Reading a minibinder's interface with universal stress protein Rv2026c/MT2085

The starting design is an 89-residue minibinder that lays its first and third helices against universal stress protein Rv2026c/MT2085, from Micrococcaceae. Every structure and binding outcome here is computed, and none is measured.

The target sequence, possibly a single domain of the protein: MQNTDAYTVVAGVDGSPQSHEALAWAAEEARIRGGRLVAVTAWELPILTTGGYETVSMDREAFASVAAGLLDSALQTLTRGDVPIQTVVSHGSPAKVIIEAAKDADLVVVGSRGLGGFTGLLLGSVSANLVHHCPCTVVVVRPAR

The starting binder: NGIWPLMQLFMDYMDEAFDYLRRQPRDERGRYSAAQLDELLRITQRHEREFRRELRRSRLRAPAAQELVRLYLKFFREVKEMLRRLGAQ

The predicted pose of the binder on its target:
Amino acid sequence: MQNTDAYTVVAGVDGSPQSHEALAWAAEEARIRGGRLVAVTAWELPILTTGGYETVSMDREAFASVAAGLLDSALQTLTRGDVPIQTVVSHGSPAKVIIEAAKDADLVVVGSRGLGGFTGLLLGSVSANLVHHCPCTVVVVRPAR
Amino acid sequence: NGIWPLMQLFMDYMDEAFDYLRRQPRDERGRYSAAQLDELLRITQRHEREFRRELRRSRLRAPAAQELVRLYLKFFREVKEMLRRLGAQ
């Protein structure tokens, strides 16, 4: 079997303008390299149980559907050209989901943090975790000035 | 900000709420006291305030992100309603 996998760029997407900028950067890098883009988002399901059987939980399919919609919305902001794009919507912590997607990737791209980061120099918890634990090169895209 | 910082804040709430309940004694029917339920309500209200503060800072615009936030806010509301109901018994 020929082992000529396309250059693969993974982008983490959480609906923020910073993640959309990261996605655009990732798409262009994939295009330049003649590779492909994997756009990834994660969601986590809340459950709270009190006193035995009293439980508050959310519909798993509703969360998955909304997370998928978030990813689709981000992809619609791209000027894509002819870059092959794969989407991944997974349950779990964002860092773990991205690290898993990155096992066969050449590059991971994320935003530095969401809206509200005045300094632009602080890493969010996801990007910081990726810098320390990701198996490939991580690019952290800073907010535009 | 995107949804992931808000999701982290919400999961921090879940962790604190679960840790609190795990440490509490219960009566022979497995029920928590009114005082214990009141404390969990205070924990819930504090985390909801933090979540809403971060939500205002995030200025989320994407409809899918706003819908996900609505689901988390619904969870806070339902927990508060449950705790008030249980505390009134």
């Amino acid at each position: 079997m020929q082992n000529t996998d396309a250059y693969t760029v993974v982008a983490g997407v959480d609906g923020s303008p910073q993640s959309h900028e990261a996605l655009a950067w990732a798409a262009e890098e994939a295009r330049i390299r003649g590779g492909r883009l994997v756009a990834v988002t994660a969601w986590e399901l809340p459950i709270l149980t009190t006193g035995g059987y009293e439980t508050v939980s959310m519909d798993r399919e509703a969360f998955a559907s909304v997370a998928a919609g978030l990813l689709d919305s981000a992809l619609q902001t791209l000027t894509r050209g002819d870059v092959p794009i794969q989407t991944v919507v997974s349950h779990g912590s964002p860092a773990k989901v991205i690290i898993e997607a990155a096992k066969d990737a050449d590059l991971v791209v994320v935003g530095s943090r969401g809206l509200g980061g005045f300094t632009g120099l602080l890493l969010g918890s996801v990007s910081a975790n990726l810098v320390h634990h990701c198996p490939c090169t991580v690019v952290v895209v800073r907010p535009a000035r | 900000n995107g949804i992931w910082p808000l999701m982290q804040l919400f999961m921090d709430y879940m962790d604190e709420a679960f840790d609190y309940l795990r440490r509490q004694p219960r009566d022979e029917r497995g029920r928590y006291s009114a005082a214990q339920l009141d404390e969990l309500l205070r924990i819930t209200q504090r985390h909801e305030r933090e979540f809403r503060r971060e939500l205002r800072r995030s200025r989320l615009r994407a409809p899918a992100a706003q819908e996900l936030v609505r689901l988390y806010l619904k969870f806070f509301r339902e927990v508060k309603e449950m705790l008030r109901r249980l505390g009134a018994q």

On the binder's first helix, Ile3 and Trp4 sit by target Asp14, while Met7, Phe10, Met11 and Met14 follow the target from Trp43 to Leu48. The third helix crosses target Phe63, Val66 and Leu70 and continues along the strand bearing Val56, where binder Arg85 forms a salt bridge with target Glu54. Each trial makes replacements in the binder and is judged against the template, the best design up to that point.

1. F18K changes a phenylalanine in the first helix and R61F an arginine in a loop, neither in steady contact with the target. Is predicted binding worse or better with this pair? Better, and the variant becomes the template. Lys18 hydrogen-bonds to the backbone of target Ile47, binder Met14 gains contact with target Pro46, and Phe61 stays off the interface. A long lysine can reach an exposed backbone carbonyl, which may help, although the replacements are not tested separately.

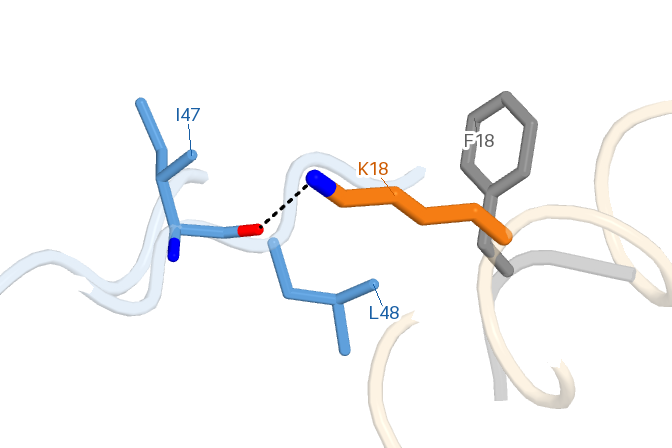
F18K beside target Ile47 and Leu48, with the old side chain gray, the new one orange and target residues blue, as in all the close-ups. Dashes in these pictures mark polar contacts in a single prediction; the discussion ignores those that don't recur across predictions.

2. G30L puts a leucine in place of a loop glycine that only grazes target Gly51 and Gly52. What is it likely to do to binding? Likely nothing, and the template stands. Leu30 makes no lasting contact, so its added nonpolar surface seems to find nothing to cover.

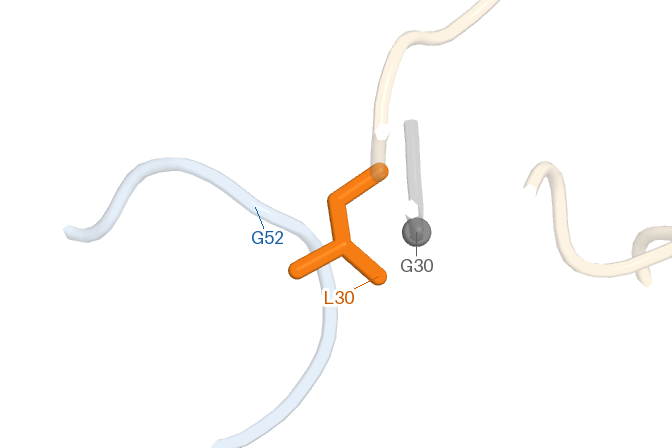
G30L with target Gly52.

3. M11E alters a first-helix methionine lying against target Glu44, and L71M a third-helix leucine resting on target Ala62 and Phe63. Is this variant predicted to improve on the template? Yes, by a wide margin, and both replacements are carried forward. The binder settles into a different pose, with Glu11 free of steady contact and Met71 reaching target Met58 as well as Ala62 and Phe63. Binder Trp4 gains target Ser16 and Pro17, Phe10 gains Met58, and Ile3 leaves Asp14 and Leu70. Flexible methionine may fit this nonpolar patch better than branched leucine, and Glu11 may discourage the old pose beside acidic Glu44, but the credit cannot be divided.

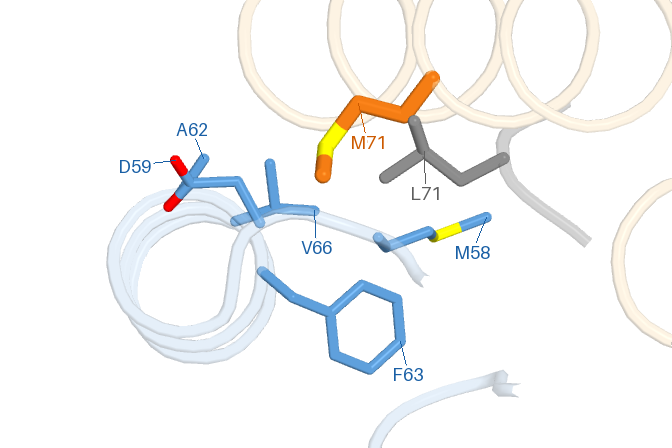
L71M with target Met58, Asp59, Ala62, Phe63 and Val66.

4. W4Q removes the first-helix tryptophan that covers the target from Asp14 to Pro17. Is binding expected to be worse or better? Neither; it is about unchanged, and the template keeps Trp4. Gln4 touches only target Ser16. The large ring apparently contributes less than its spread suggests, perhaps because this stretch is fairly polar and exposed.

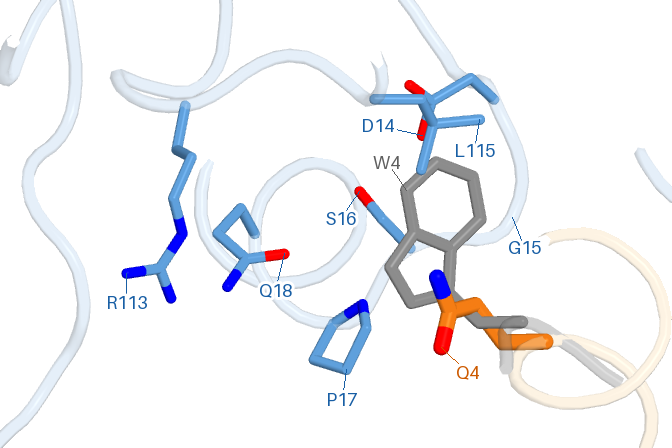
W4Q with target Asp14 through Gln18, Arg113 and Leu115.

5. M14K changes the first-helix methionine that meets target Pro46 and Ile47, while R31T changes a loop arginine skimming target Gly51 and Gly52. What are they likely to do to binding? Likely diminish it greatly, so neither is kept. Lys14 only brushes target Leu45 and Ile47, and Thr31 brushes Tyr53. The pose moves, with binder Ile3 returning to target Asp14, Trp4 losing Ser16 and Pro17, and Phe10 losing Met58. A charge on a nonpolar patch is a plausible cause, though R31T may contribute.

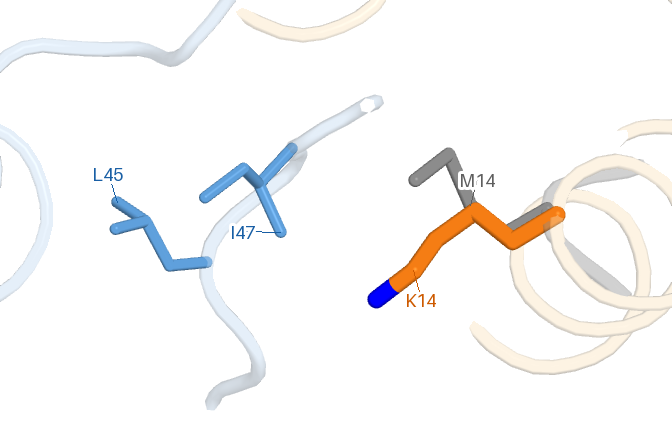
M14K with target Leu45 and Ile47, the old binder superimposed on the new pose.

6. M14A, made alone, shortens that same methionine over target Pro46 and Ile47. Does the prediction count this as an improvement? No, a long step backward, and Met14 stays. Ala14 has no stable contact, and the pose slips much as in trial 5. Since no charge is introduced, losing methionine's nonpolar reach appears sufficient to unsettle the interface.

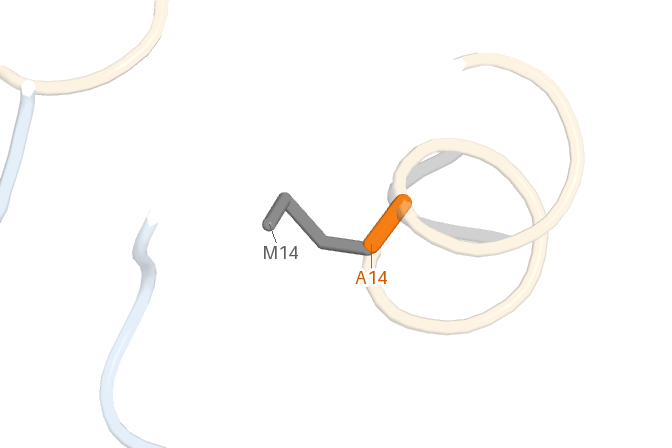
M14A, with the old binder superimposed on the new pose and no target residue near enough to draw.

7. Q8E makes an acid of a first-helix glutamine that has no regular partner on the target. Is modelled binding worse or better? Far worse, and the template is unchanged. Glu8 hydrogen-bonds to target Ser125, but binder Glu11 now lies near the like charge of target Glu44. Binder Trp4 also loses target Pro17, Phe10 loses Met58 and Ala17 loses Leu48. The new bond seems poor compensation for that repulsion and the lost packing.

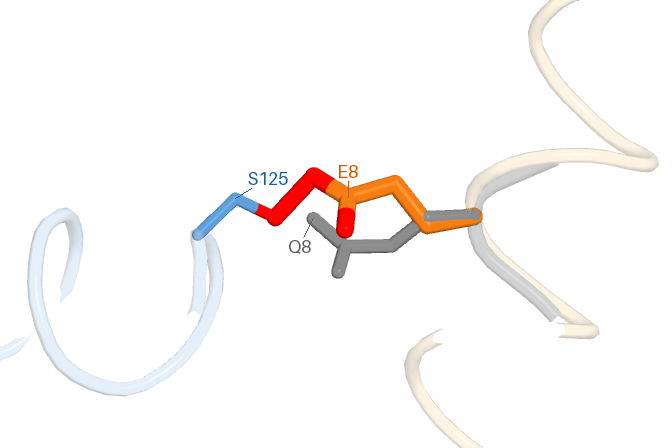
Q8E with target Ser125, the old binder superimposed on the new pose.

8. Y72G strips the side chain from a third-helix tyrosine that leans on target Met58. What is the likely effect on binding? A sharp decline, so it is set aside. Gly72 hardly reaches Met58, and as the pose changes, binder Met14 loses target Pro46 and Ala17 loses Leu48. Glycine leaves a gap and tends to destabilize helices, and either effect could be responsible.

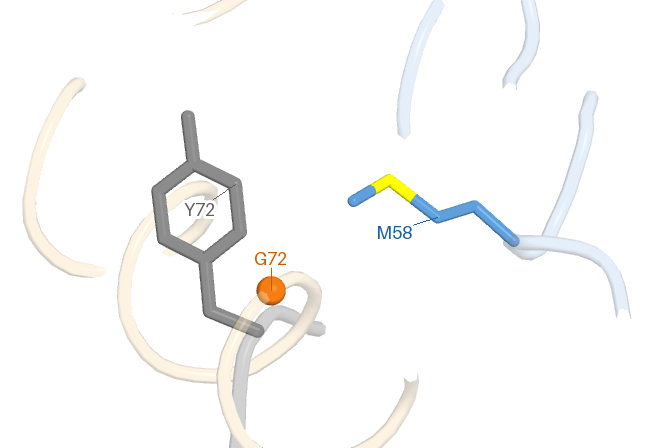
Y72G with target Met58.

9. L68W enlarges a third-helix leucine seated on target Phe63 and Val66, and M82Q changes a methionine farther along that touches target Thr50, Glu54 and Val56. Is the pair predicted to beat the template? No, a step backward, and both are dropped. Trp68 adds target Trp43, Ala67 and Leu70 to its contacts, while Gln82 hydrogen-bonds to Thr50 and stays against Glu54 and Val56. However, binder Trp4 loses target Ser16 and Pro17, and Phe10 loses Met58. The bulky ring may gain its contacts at the first helix's expense, though the more polar Gln82 could also be a cost.

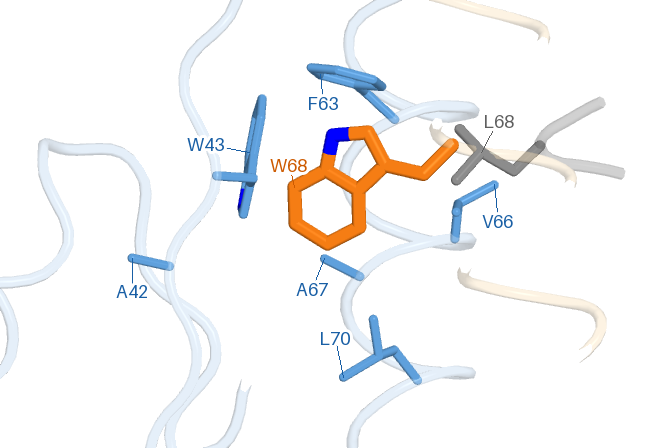
L68W with target Ala42, Trp43, Phe63, Val66, Ala67 and Leu70.

10. A17D replaces a first-helix alanine next to target Leu48, and M82K the methionine on target Thr50, Glu54 and Val56. Is predicted binding worse or better with these? Much worse, and the template holds. Asp17 scarcely meets Leu48, and Lys82 trades methionine's partners for target Thr55, forming no salt bridge with Glu54. The pose shifts, returning binder Ile3 to target Asp14. Both replacements put charge where nonpolar side chains were packed, so either could explain the decline.

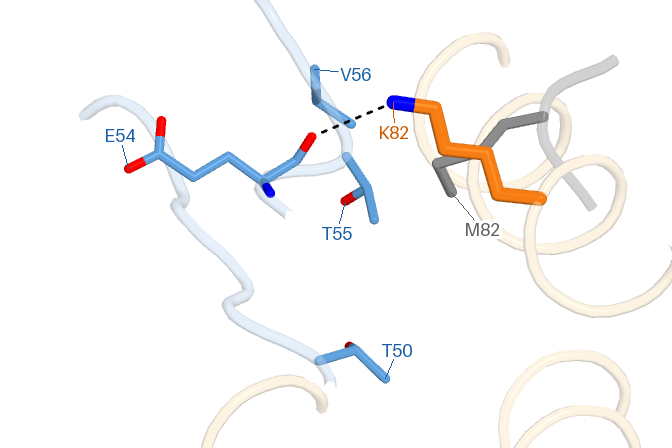
M82K with target Thr50, Glu54, Thr55 and Val56.

11. A17R again changes the alanine beside target Leu48, this time with A65V at a third-helix alanine in glancing contact with target Leu70. What are these likely to do to binding? Likely diminish it severely, and neither is adopted. The variant cannot be placed reliably on the target, so its contacts are unknown. Arginine may be too large and polar beside Leu48, and valine suits helices less well than alanine, but both explanations are conjecture.

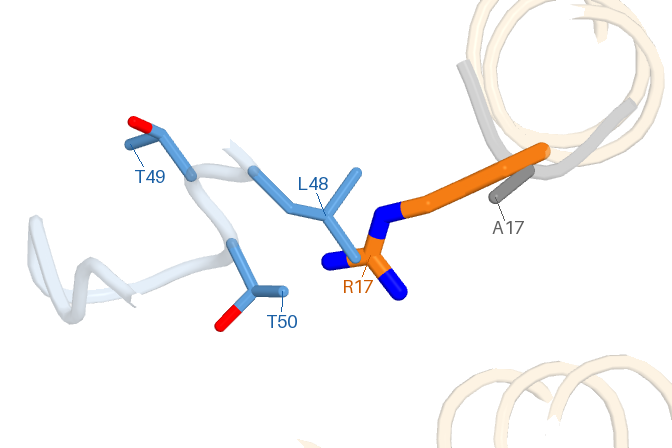
A17R with target Leu48, Thr49 and Thr50, the variant superimposed on the earlier design's pose.

12. Y72Q changes the tyrosine against target Met58, while R85F removes the third-helix arginine paired with target Glu54. Is this expected to be an improvement? No, a major setback, and the template remains. Neither new residue holds a contact. The binder repositions, with Phe75 and Val79 sliding from target Val56 to Thr55. Losing both the salt bridge and nonpolar cover for Met58 probably loosens the third helix, in unknown proportions.

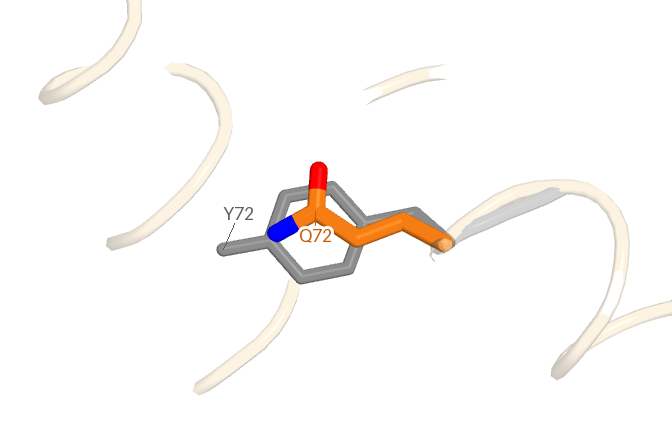
Y72Q, with the old binder superimposed on the new pose and no target residue within drawing range.

13. M71E puts glutamate in place of the methionine spanning target Met58, Ala62 and Phe63. Is computed binding worse or better? Far worse, so Met71 is retained. Glu71 keeps only the contact with Met58. This lone replacement suggests that the patch needs a nonpolar partner, since a carboxylate is costly to draw out of water and the nearby target Asp59 carries the same charge.

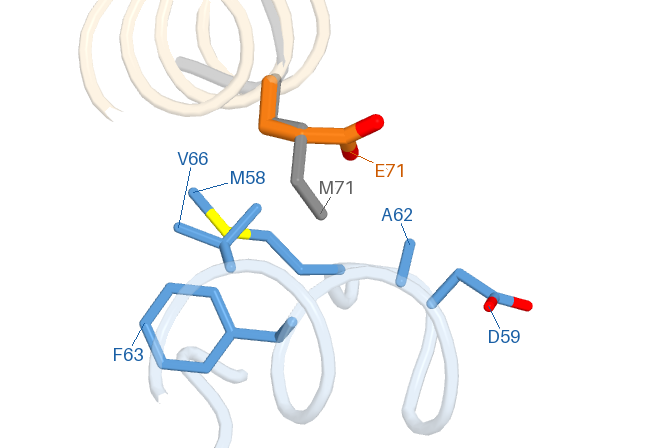
M71E with target Met58, Asp59, Ala62, Phe63 and Val66.

14. Y72W enlarges the ring beside target Met58, and L86R changes a leucine near the end of the third helix that touches target Glu54. What is binding likely to do? Likely weaken, and the pair is not kept. Trp72 still meets Met58, Arg86 adds a salt bridge with Glu54, and binder Met7 picks up target Phe118. These contacts do not explain the decline, although tryptophan may be too bulky and an exposed salt bridge is often worth little.

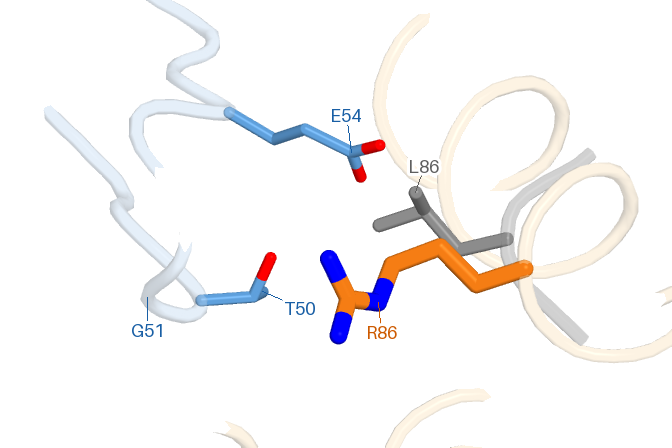
L86R with target Thr50, Gly51 and Glu54.

15. Y72M exchanges the tyrosine on target Met58 for methionine. Is this predicted to improve on the template? Yes, an improvement, and it becomes the new template. Met72 touches the same Met58, so the contacts alone give no reason. Taken with the glycine, glutamine and tryptophan variants, the result suggests a preference for a flexible nonpolar side chain of moderate size, though the last two came with other replacements.

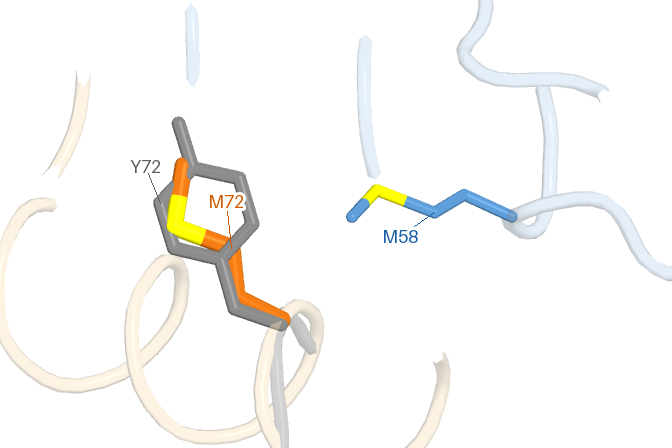
Y72M with target Met58.

16. W4N replaces the tryptophan lying along target Asp14 to Pro17, and R31S the loop arginine at the fringe of target Gly51. Is binding predicted to be worse or better? Worse, and both are discarded. Neither Asn4 nor Ser31 keeps a steady contact, and binder Phe75 loses target Pro46. Glutamine was tolerated at position 4, so the shorter asparagine may fall just out of reach, or the cost may come from losing Arg31.

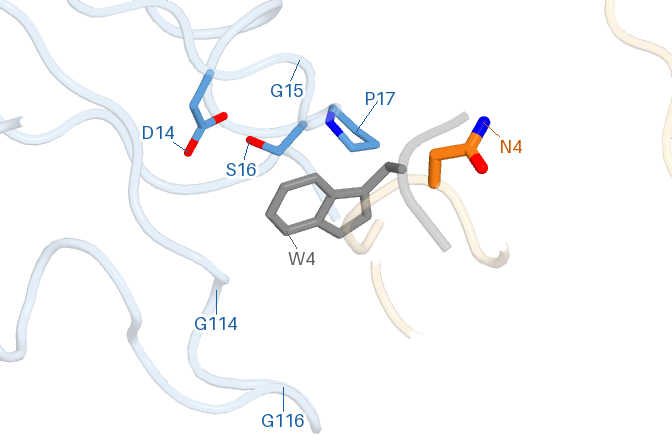
W4N with target Asp14 through Pro17, Gly114 and Gly116.

17. L68F changes the leucine on target Phe63 and Val66, while F75V shrinks a third-helix phenylalanine nestled among target Pro46, Leu48, Val56, Ser57 and Met58. What are they likely to do to binding? Likely diminish it greatly, leaving the template in place. Val75 reaches only Val56, and Phe68 leaves its helical patch for target Phe118. Binder Phe10 also loses target Met58, and Met14 loses Ile47. Valine probably underfills the hollow that the ring occupied, though the displaced Phe68 may share responsibility.

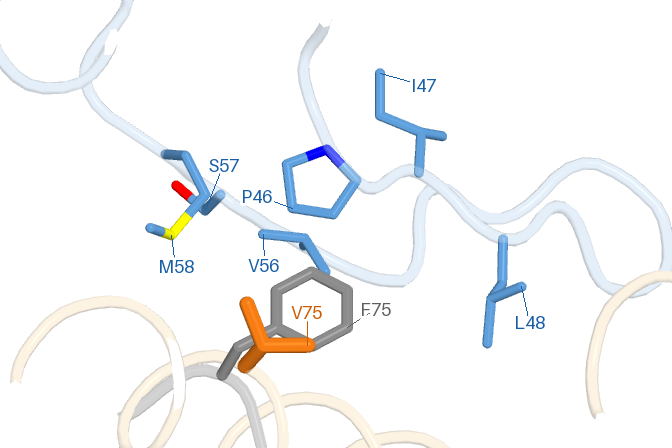
F75V with target Pro46, Ile47, Leu48, Val56, Ser57 and Met58.

18. L21F enlarges a first-helix leucine on target Leu48, and F75Y adds a hydroxyl to the ring lying between target Pro46, Leu48 and the Val56 to Met58 stretch. Is the variant predicted to be an advance? No, a step backward, and it is not carried on. Phe21 adds target Thr50. Tyr75 hydrogen-bonds to the backbone of target Leu48 and Val56 but no longer packs against Pro46 or Leu48, and binder Met72 loses target Met58. Satisfying the hydroxyl may pull the ring from its best seat, though the effect of L21F cannot be separated.

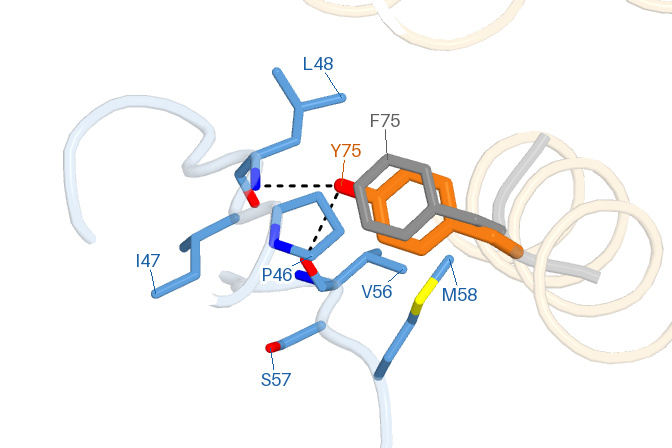
F75Y with target Pro46, Ile47, Leu48, Val56, Ser57 and Met58.

19. P63A replaces a proline early in the binder's third helix that makes no steady contact with the target. Is modelled binding worse or better? Neither; it is roughly unchanged, and the template keeps its proline. Ala63 also stays clear of the target, and a new contact between binder Met7 and target Phe118 brings no evident benefit. Both residues are comfortable at the start of a helix, which may explain the tolerance.

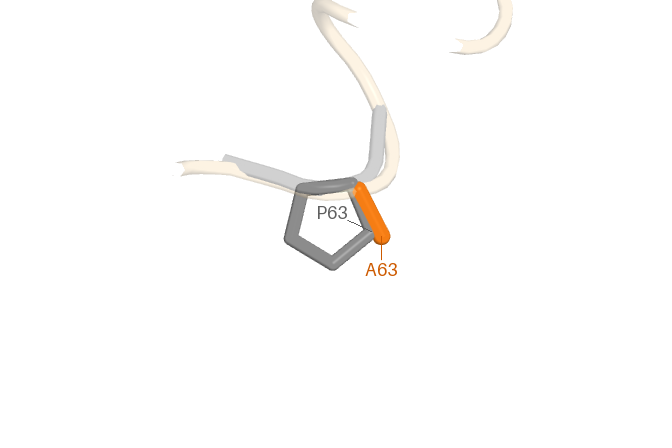
P63A, with no target residue close enough to draw.

The best design overall comes from trial 15 and carries M11E, F18K, R61F, L71M and Y72M. It is predicted to bind far better than the starting design, with a confidently modelled interface, although the Lys18 hydrogen bond from trial 1 is no longer among its steady contacts.

Its sequence: NGIWPLMQLFEDYMDEAKDYLRRQPRDERGRYSAAQLDELLRITQRHEREFRRELRRSRLFAPAAQELVRMMLKFFREVKEMLRRLGAQ

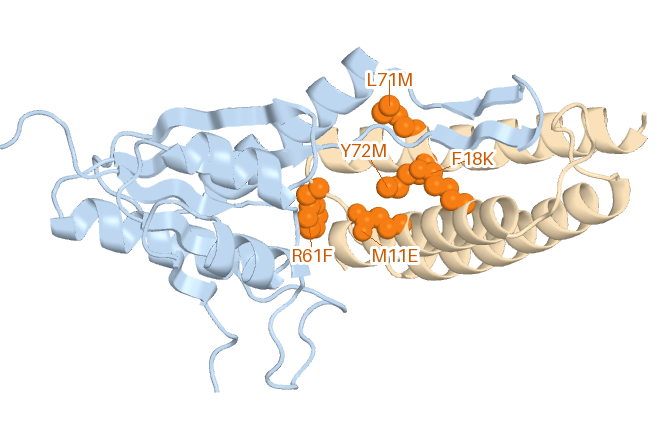
The whole final complex, with the target pale blue, the binder pale orange and side chains that differ from the start shown as orange spheres.

The predictions favor a binder that covers the target's nonpolar surface from Pro46 to Leu48 and from Val56 to Val66 with well-fitted nonpolar side chains. The clearest evidence, from single replacements, supports methionine at binder position 14 against target Pro46 and Ile47, at 71 against Met58, Ala62 and Phe63, and at 72 against Met58. Paired replacements point less firmly to phenylalanine at 75, leucine at 68, a small uncharged residue at 17 beside target Leu48, and Met82 and Arg85 near target Glu54. Binder Phe10 on target Met58 accompanies the favored pose, while positions 4, 30 and 63 each tolerate at least one substitute.

The predictions disfavor charges on those nonpolar patches, cutting back the side chains that fill them, larger rings at binder positions 68 and 72, and an acid at position 8. They also give little reason to trade existing packing for a new hydrogen bond or salt bridge, since several variants gain such a bond and are still expected to bind less well.